# Tuning a nanobody against the flagellar brake protein YcgR

The target is YcgR from Thauera aminoaromatica: MAELSTPSPASPAPLDGGRGDELEKFTLRGARQILQLLQDLITHRGLITAHTGGGHSFMTAVLKVDEERGRVVLDPSPDPQANRRALAAPRLTCVTQLDGIRIQFPLVGLGEGQDKGRPALFAPLPAEMLRLQRREFYRLQVPLAHELSCLLKAEDLARKPVEVSARVIDIGAGGVAVVVPTGAAEFVIGGTLPACRLALPDGEPIELDLEVRNLNRQTQRNGTEQLRVGLRFAALPRAADTRIQRYIFKTERALNAKARGGL

The starting nanobody is: DVQLVESGGGLVQAGGSLRLSCAASGFTFSSYAMYWGRQAPGKGREWVSGISSGGGRTAYASSVKGRFTISRDNAKNTLYLQMNNLKPEDTALYYCAKQDWYSGEFPYWGQGTQVTVSS

Structure prediction before any mutation:
């Protein structure tokens, strides 16, 4: 499911945990790559949030790419004020998702006109598009039945040490993602949590240092808010790495056997 | 409307110090972790430092750890970066950033303040 709405940001690229050059590797600048990505958005009928500045945005879609004229055709808003804001804006920041991957691109020089006799918005092809695939490694989605947990040694709002037992929702060679109740502890992207304890089903918990890579608030179906914390293994001993990889392989084999057996 | 306005940049000799400020408005400043980033000419954006909403947790890129200190004053809605022992490689446009809670992205950042360190 593509996101339904986002707050109205003016700025395009995100800040990602002290890795300035990592954003560059997600940026497409080749004309052929840009055309293909726009065509994929058309094919998948991706809804786009177009931010016009000043906290305003509207929903649109790429209707077609006019390669001969070097421009993209957008669906206008049914709200005339949104269209006027878009036409007056020095740029649109377009945000969408394709197969769960965030796509972001600027459009400048927006104009209005007709496409097959219907109102449409037009802009030159973007010079760049951000296709933000944040993970390089496979991440196993941890089955709920495993109840994998990680004990975090963190601080509360009063700067006092706290231990928070966090449920592990995914795990890979490079890290884990966990969930904690909102307000249970203070986190900051780039922060290190030393001497945390990852509880795997076999053996004693693994002591390891974790680095916070991302933070998201999430609303559960029942309305409860929790914090998703993306954690990287800062320095993983070889024995700990072996145990994690063994857990991943064994769990994947069990899940694959169920999928085949359930046929 | 989220607004982030950086100030305090300038020209300084290597070994010198500068203190950057980021004035925040349009949101409840004390509820958000805040970040400094920088972009040197011809290079991508680089994360520099972060501070938790209450100010009790800080984090630094390895290139600035021990030389830079992030702080905040929630009563004044202001974020700071104290930069000591500056090096020519610290020359960059410095900007502050705010995370969007629900997407986890950083769509809010200022125009930046230029820091130039001469050798």
């Amino acid at each position: 499911m593509a996101e339904l709405s986002t707050p109205s940001p003016a700025s395009p690229a995100p800040l990602d945990g002290g890795r300035g050059d990592e954003l560059e590797k997600f940026t497409l600048r080749g004309a052929r790559q840009i055309l293909q990505l726009l065509q994929d958005l058309i094919t998948h009928r991706g809804l786009i949030t177009a931010h016009t500045g000043g906290g305003h945005s509207f929903m649109t879609a790429v209707l077609k790419v006019d390669e001969e004229r070097g421009r993209v055709v957008l669906d206008p808003s049914p709200d005339p004020q949104a269209n006027r804001r878009a036409l007056a804006a020095p740029r649109l920041t377009c945000v969408t998702q394709l197969d769960g991957i965030r796509i972001q691109f600027p459009l400048v020089g927006l104009g209005e006109g007709q496409d097959k006799g219907r109102p449409a918005l037009f802009a030159p092809l973007p010079a760049e598009m951000l296709r933000l695939q944040r993970r390089e490694f496979y991440r196993l989605q941890v089955p709920l039945a495993h109840e994998l947990s990680c004990l975090l040694k963190a601080e509360d709002l009063a700067r006092k040490p706290v231990e928070v037992s966090a449920r592990v929702i995914d795990i890979g060679a490079g890290g884990v993602a966990v969930v904690v109740p909102t307000g249970a502890a203070e986190f900051v992207i780039g922060g290190t949590l030393p001497a945390c304890r990852l509880a795997l089903p076999d053996g004693e918990p693994i002591e390891l240092d974790l680095e916070v890579r991302n933070l998201n608030r999430q609303t559960q179906r029942n309305g409860t808010e929790q914090l998703r914390v993306g954690l990287r293994f800062a320095a993983l001993p070889r024995a700990a790495d072996t145990r994690i990889q063994r857990y991943i392989f064994k769990t994947e084999r069990a899940l694959n056997a169920k999928a085949r057996g359930g046929l | 409307d989220v607004q982030l306005v950086e100030s305090g940049g300038g020209l300084v000799q290597a070994g010198g110090s500068l203190r950057l400020s980021c004035a925040a408005s349009g949101f409840t400043f004390s509820s958000y972790a805040m970040y400094w980033g920088r972009q040197a000419p011809g290079k991508g954006r680089e994360w520099v430092s972060g501070i938790s909403s209450g100010g009790g947790r800080t984090a630094y890129a390895s290139s600035v750890k021990g030389r830079f200190t992030i702080s905040r004053d929630n009563a004044k809605n202001t974020l700071y970066l104290q930069m000591n022992n500056l090096k020519p490689e610290d020359t960059a446009l410095y900007y502050c950033a705010k995370q969007d809670w629900y997407s986890g992205e950083f769509p809010y950042w200022g125009q930046g303040t230029q820091v130039t360190v001469s050798s």

Numbering runs sequentially along each chain, not by an antibody scheme. Every structure and every verdict on binding here comes from computation, not measurement.

The site centres on the target's Glu186–Ile189 loop and Leu215–Arg217 strand. Initially, the binder's CDR2 hydrogen-bonds to Glu186, its Tyr35 rests against Val188 and Ile189, and its CDR3 meets the strand.

## 1. Arg57→Ser, Tyr102→Glu, Pro107→Asp

In predicted binding, this candidate is probably indistinguishable from the start, which we keep. In the starting binder, Arg57 of CDR2 lies against target Glu155 and Glu186. In CDR3, Tyr102 leans on target Arg217 and Pro107 grazes the target's N-terminal stretch. The new residues cannot be placed reliably, so we cannot tell whether gains offset losses.

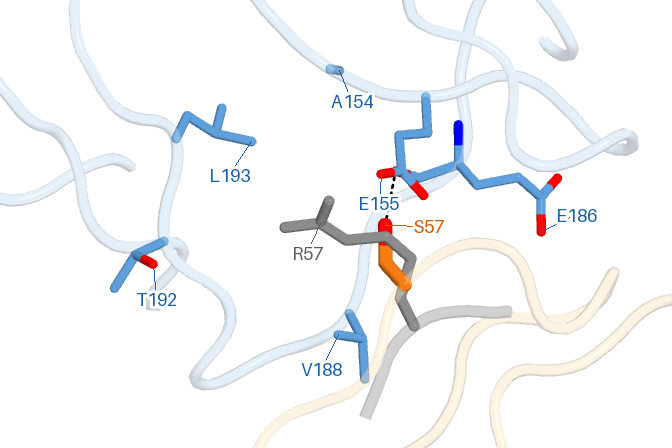
Arg57→Ser, with the old side chain gray, the new one orange, and target residues including Glu155 and Glu186 blue. Only one of the repeated predictions is pictured each time, with dashes for its possible hydrogen bonds; the text goes by what most predictions agree on, which may be fewer bonds.

## 2. Tyr102→Glu, Ser103→Tyr

This CDR3 pair is probably a loss for predicted binding and is dropped. Binder Tyr102 contacts target Arg217, and the Ser103 backbone hydrogen-bonds to target Asn216. Glutamate could in principle pair with that arginine, but the model is too uncertain to show it.

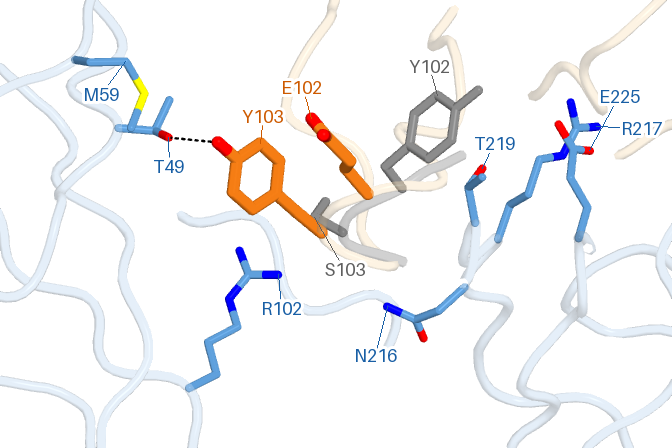
Tyr102→Glu and Ser103→Tyr, with target Asn216, Arg217 and Thr219.

## 3. Tyr32→Trp, Arg57→Ser

For this pair, the computed result is a loss relative to the start. Binder Tyr32, in CDR1, has no steady target contact, while Ser57 gives up a positive charge beside two target glutamates. Without a dependable pose, neither mutation can be singled out.

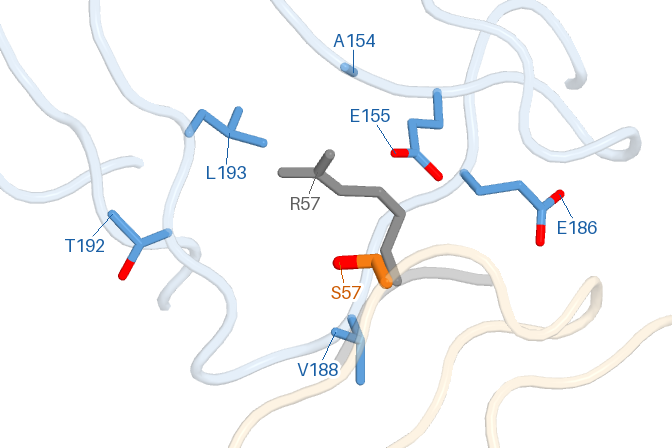
Arg57→Ser beside target Glu155, Glu186 and Val188.

## 4. Arg57→Ser, Gln99→Ser, Tyr102→Glu

This candidate is predicted to bind more loosely than the start. It shares two mutations with the neutral first candidate, which casts suspicion on Gln99→Ser. Binder Gln99, in CDR3, hydrogen-bonds to the backbone of target Leu215, and serine may be too short to reach. That is an inference, since the pose is uncertain and the two candidates also differ at 107.

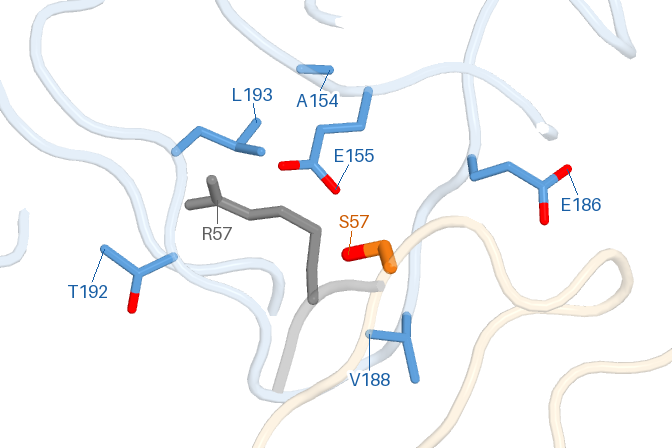
Arg57→Ser, with target Glu155, Glu186 and Thr192.

## 5. Ser53→Trp, Trp101→Tyr, Tyr102→Glu

This trio is a predicted gain for binding and becomes the best design so far. In CDR2, Trp53 trades serine's hydrogen bond to target Glu186 for packing against Glu186 and Phe187. In CDR3, Tyr101 keeps tryptophan's packing and backbone pairing with target Arg217, adding contact with Leu215 and a backbone hydrogen bond to Asn216. Binder Glu102 only skims the strand.

The pose shifts, shedding contacts with target Ser11 and Pro14. The smaller ring at 101 may let CDR3 settle along the strand, though the credit belongs to the set.

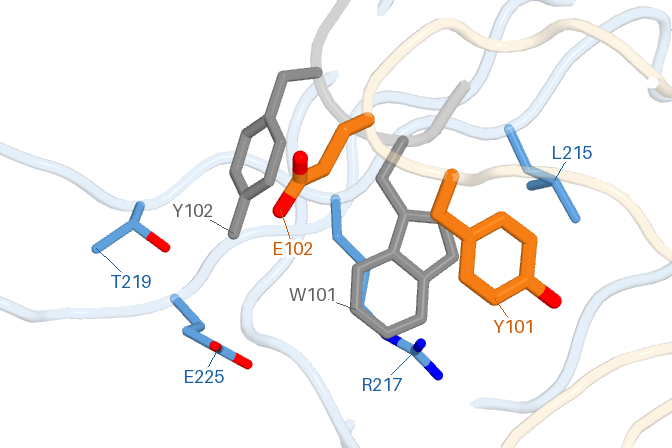
Trp101→Tyr and Tyr102→Glu, with target Leu215 and Arg217.

## 6. Ala33→Val, Arg57→Ser

Here the modelled result is a large loss relative to candidate 5. Binder Ala33, in CDR1, just reaches target Phe187 and Val188, so a branched valine might crowd that loop. Arg57 is also removed from beside the target glutamates, however, and no trustworthy pose separates the effects.

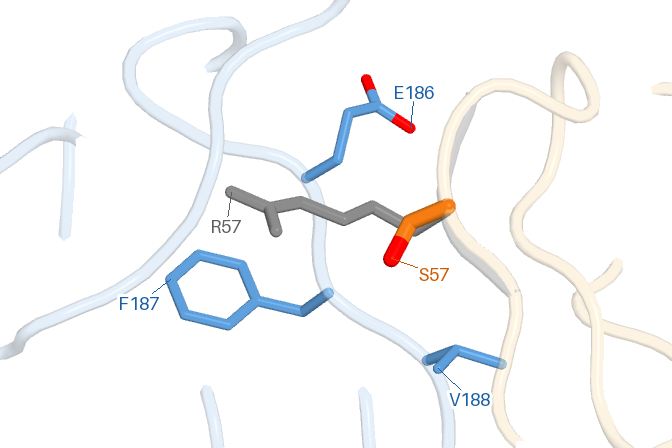
Arg57→Ser near target Glu186, Phe187 and Val188, with the old binder laid onto the new pose.

## 7. Thr58→Asp, Phe106→Leu

These mutations are expected to loosen binding, so candidate 5 stays. Binder position 58, in CDR2, brushes target Val188 either way. In CDR3, Phe106 sits against target Ile189, whereas Leu106 lies against Ala10 and Ser11.

Binder Gln99 and Tyr101 lose their hydrogen bonds to the strand, and new ones from Tyr32 to the target's Gly54 and Gly55 apparently do not compensate. The phenyl ring may help hold CDR3 in register.

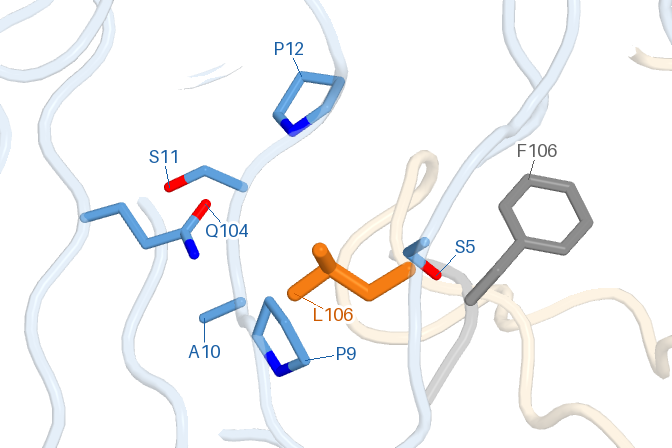
Phe106→Leu near target Ala10 and Ser11, with the old binder laid onto the new pose.

## 8. Asp100→Thr, Ser103→Asp

This CDR3 pair is a large loss for predicted binding against candidate 5. Binder Asp100 has no persistent target contact, and Ser103 only grazes target Asn216. Those contacts do not explain the drop, and the new pose is unresolved.

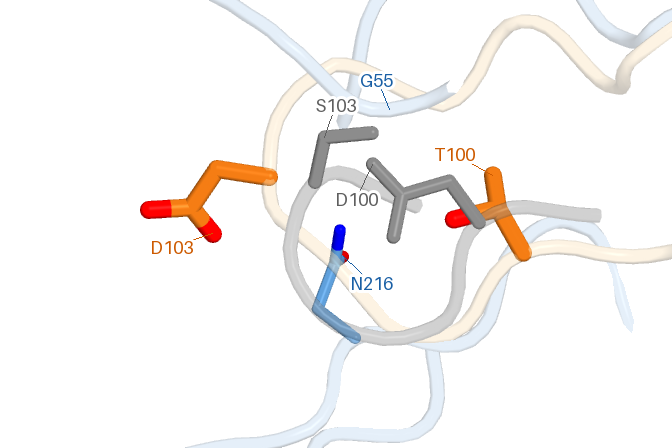
Ser103→Asp and Asp100→Thr, with target Gly55 and Asn216 and the old binder overlaid on the new pose.

## 9. Gly56→Thr, Arg57→Ser

For this CDR2 pair, the prediction is a gain over candidate 5, and both mutations carry forward. Binder Thr56 keeps glycine's backbone hydrogen bond to target Glu186, adds one through its hydroxyl, and nestles against Leu157, Arg159 and Glu186. Ser57 makes only light contact.

As the pose shifts, binder Trp53 and Gly55 also hydrogen-bond to Glu186, and Phe106 regains target Pro14. Surrounding the carboxylate with donors plausibly helps, though Arg57→Ser is never tested alone.

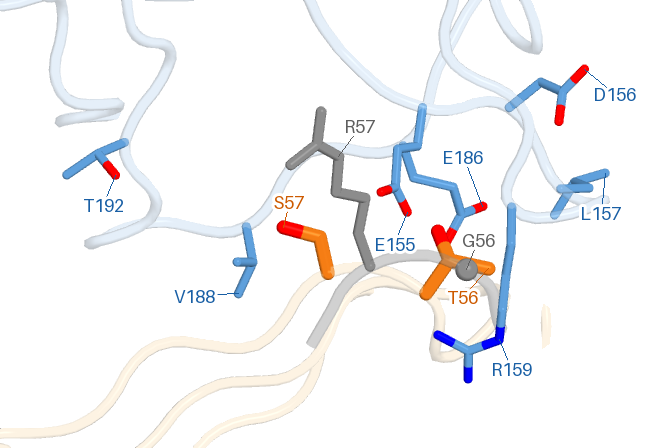
Gly56→Thr and Arg57→Ser, with target Leu157, Arg159 and Glu186.

## 10. Trp53→Ser, Thr56→Gly, Ser103→Trp, Glu105→Thr, Tyr108→Ile

This candidate is predicted to bind more tightly than candidate 9 and becomes the best design so far. The two CDR2 reversions surrender side-chain packing and hydrogen bonds, although the Gly56 backbone still bonds to target Glu186. In CDR3, Trp103 brushes target Asn216, Thr105 brushes Ile189, and Ile108 has no steady partner.

The pose moves again, releasing target Pro14, and binder Gly104 now pairs backbone to backbone with target Leu215. A better seated CDR3 may outweigh what CDR2 gives up, but no single mutation can claim that.

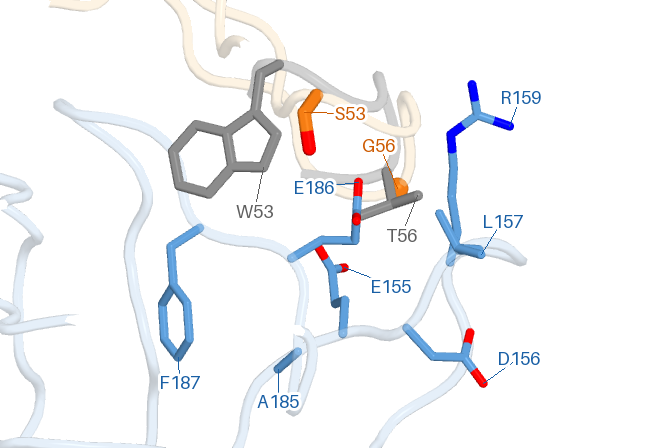
Thr56→Gly and Trp53→Ser, with target Leu157, Arg159, Glu186 and Phe187.

## 11. Asp100→Glu, Glu102→Pro, Ile108→Tyr

This set is a large predicted loss against candidate 10. The backbone of binder Glu102 hydrogen-bonds to target Asn216, and proline, rigid and lacking an amide hydrogen, could disturb that arrangement. Lengthening Asp100, which just reaches target Leu215, may also matter. There is no reliable pose to check either idea.

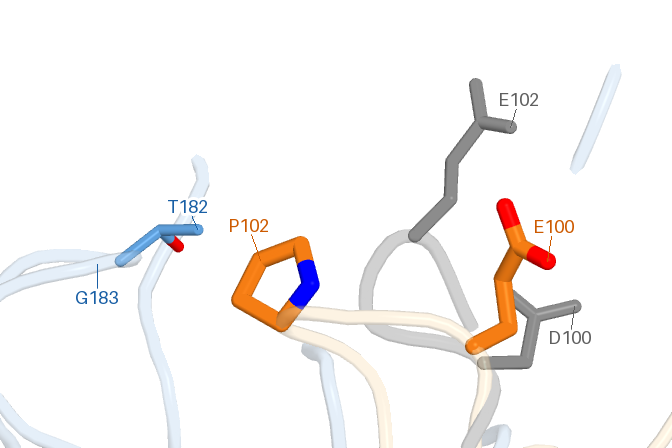
Glu102→Pro and Asp100→Glu, with target Thr182 and Gly183 and the old binder overlaid on the new pose.

## 12. Asp100→Ile

For this single mutation, the computed result is a large loss relative to candidate 10. Either side chain scarcely meets target Leu215, yet the pose shifts. Binder Ser31 loses its backbone hydrogen bond to target Arg217, and Gly55 and Gly56 lose theirs to Glu186, while contacts appear with target Pro7, Leu15 and Gly54.

Aspartate may therefore support the shape of CDR3, which would also fit the large drops in the candidates carrying threonine or glutamate here.

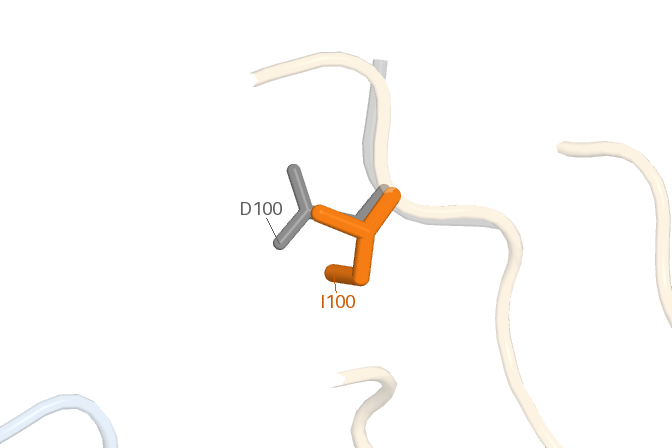
Asp100→Ile, with the old binder laid onto the new pose and no target residue close enough to draw.

## 13. Thr105→Gln, Ile108→Tyr

In modelled binding, this pair is probably indistinguishable from candidate 10, which stays. Binder Gln105 reaches a hydrogen bond with target Arg134, where threonine only grazes Ile189, and Tyr108 skims target His51. The shifted pose loses the bond from binder Gln99 to target Leu215, so the changes may cancel.

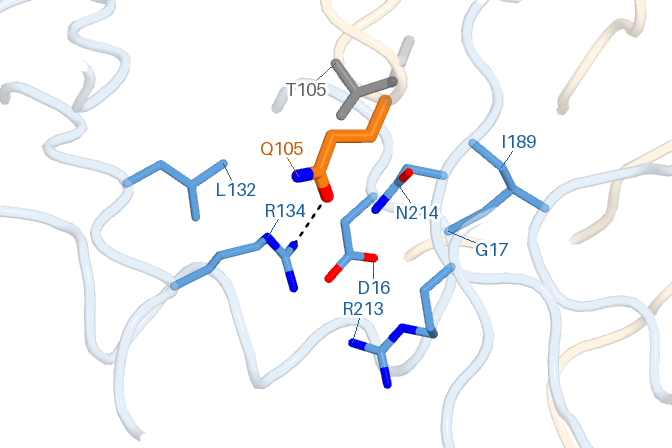
Thr105→Gln near target Arg134 and Ile189, with the old binder laid onto the new pose.

## 14. Thr105→Asp, Ile108→Tyr

This pair is predicted to be binding-neutral against candidate 10 and is not kept. Binder Asp105 makes only glancing contact with target Arg134 and Ile189, and Tyr108 has no steady contact. The pose shifts and Gln99 again loses its bond to target Leu215. An acid near the arginine brings no evident net benefit.

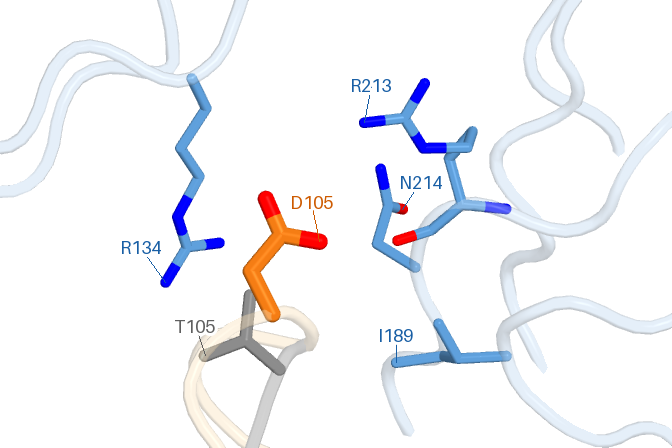
Thr105→Asp near target Arg134, Ile189 and Arg213, with the old binder laid onto the new pose.

## What this target wants

The best design overall is candidate 10, predicted to bind far better than the start: DVQLVESGGGLVQAGGSLRLSCAASGFTFSSYAMYWGRQAPGKGREWVSGISSGGGSTAYASSVKGRFTISRDNAKNTLYLQMNNLKPEDTALYYCAKQDYEWGTFPIWGQGTQVTVSS

Its interface is confidently modelled, and it carries Arg57→Ser, Trp101→Tyr, Tyr102→Glu, Ser103→Trp, Glu105→Thr and Tyr108→Ile.

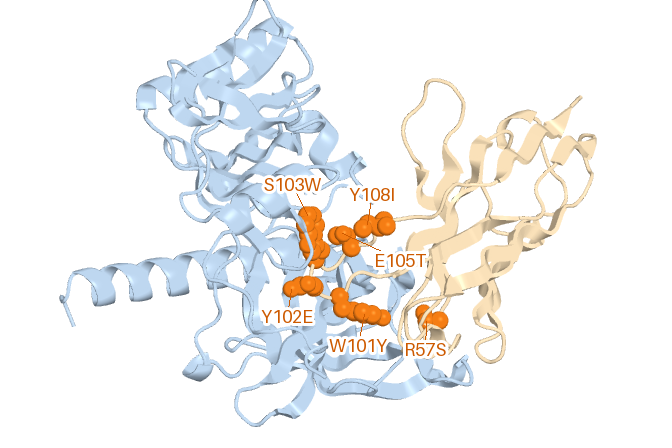
The final complex, with the target pale blue, the binder pale orange, and side chains that differ from the start as orange spheres.

The predictions favor a CDR2 that surrounds target Glu186 with hydrogen-bond donors, here the Ser52 hydroxyl and the backbone of Gly54 through Gly56. A positive charge at 57 is not required. They also favor aromatic cover for target Val188–Gly190, supplied by binder Tyr35, Trp47 and Phe106, although the first two are never varied.

Along the target strand, they favor backbone hydrogen bonding: binder Gly104 with Leu215, Glu102 with Asn216, and Tyr101 and Ser31 with Arg217. Tyrosine at 101 adds broad packing, and glutamine at 99 has the length to reach the Leu215 backbone. Position 105 appears to accept several polar side chains.

The clearest thing to avoid is replacing binder Asp100, despite its minimal contact with the target. Trp32, Val33, Ser99, Pro102 and Leu106 also look unfavorable, though each is seen only alongside other mutations.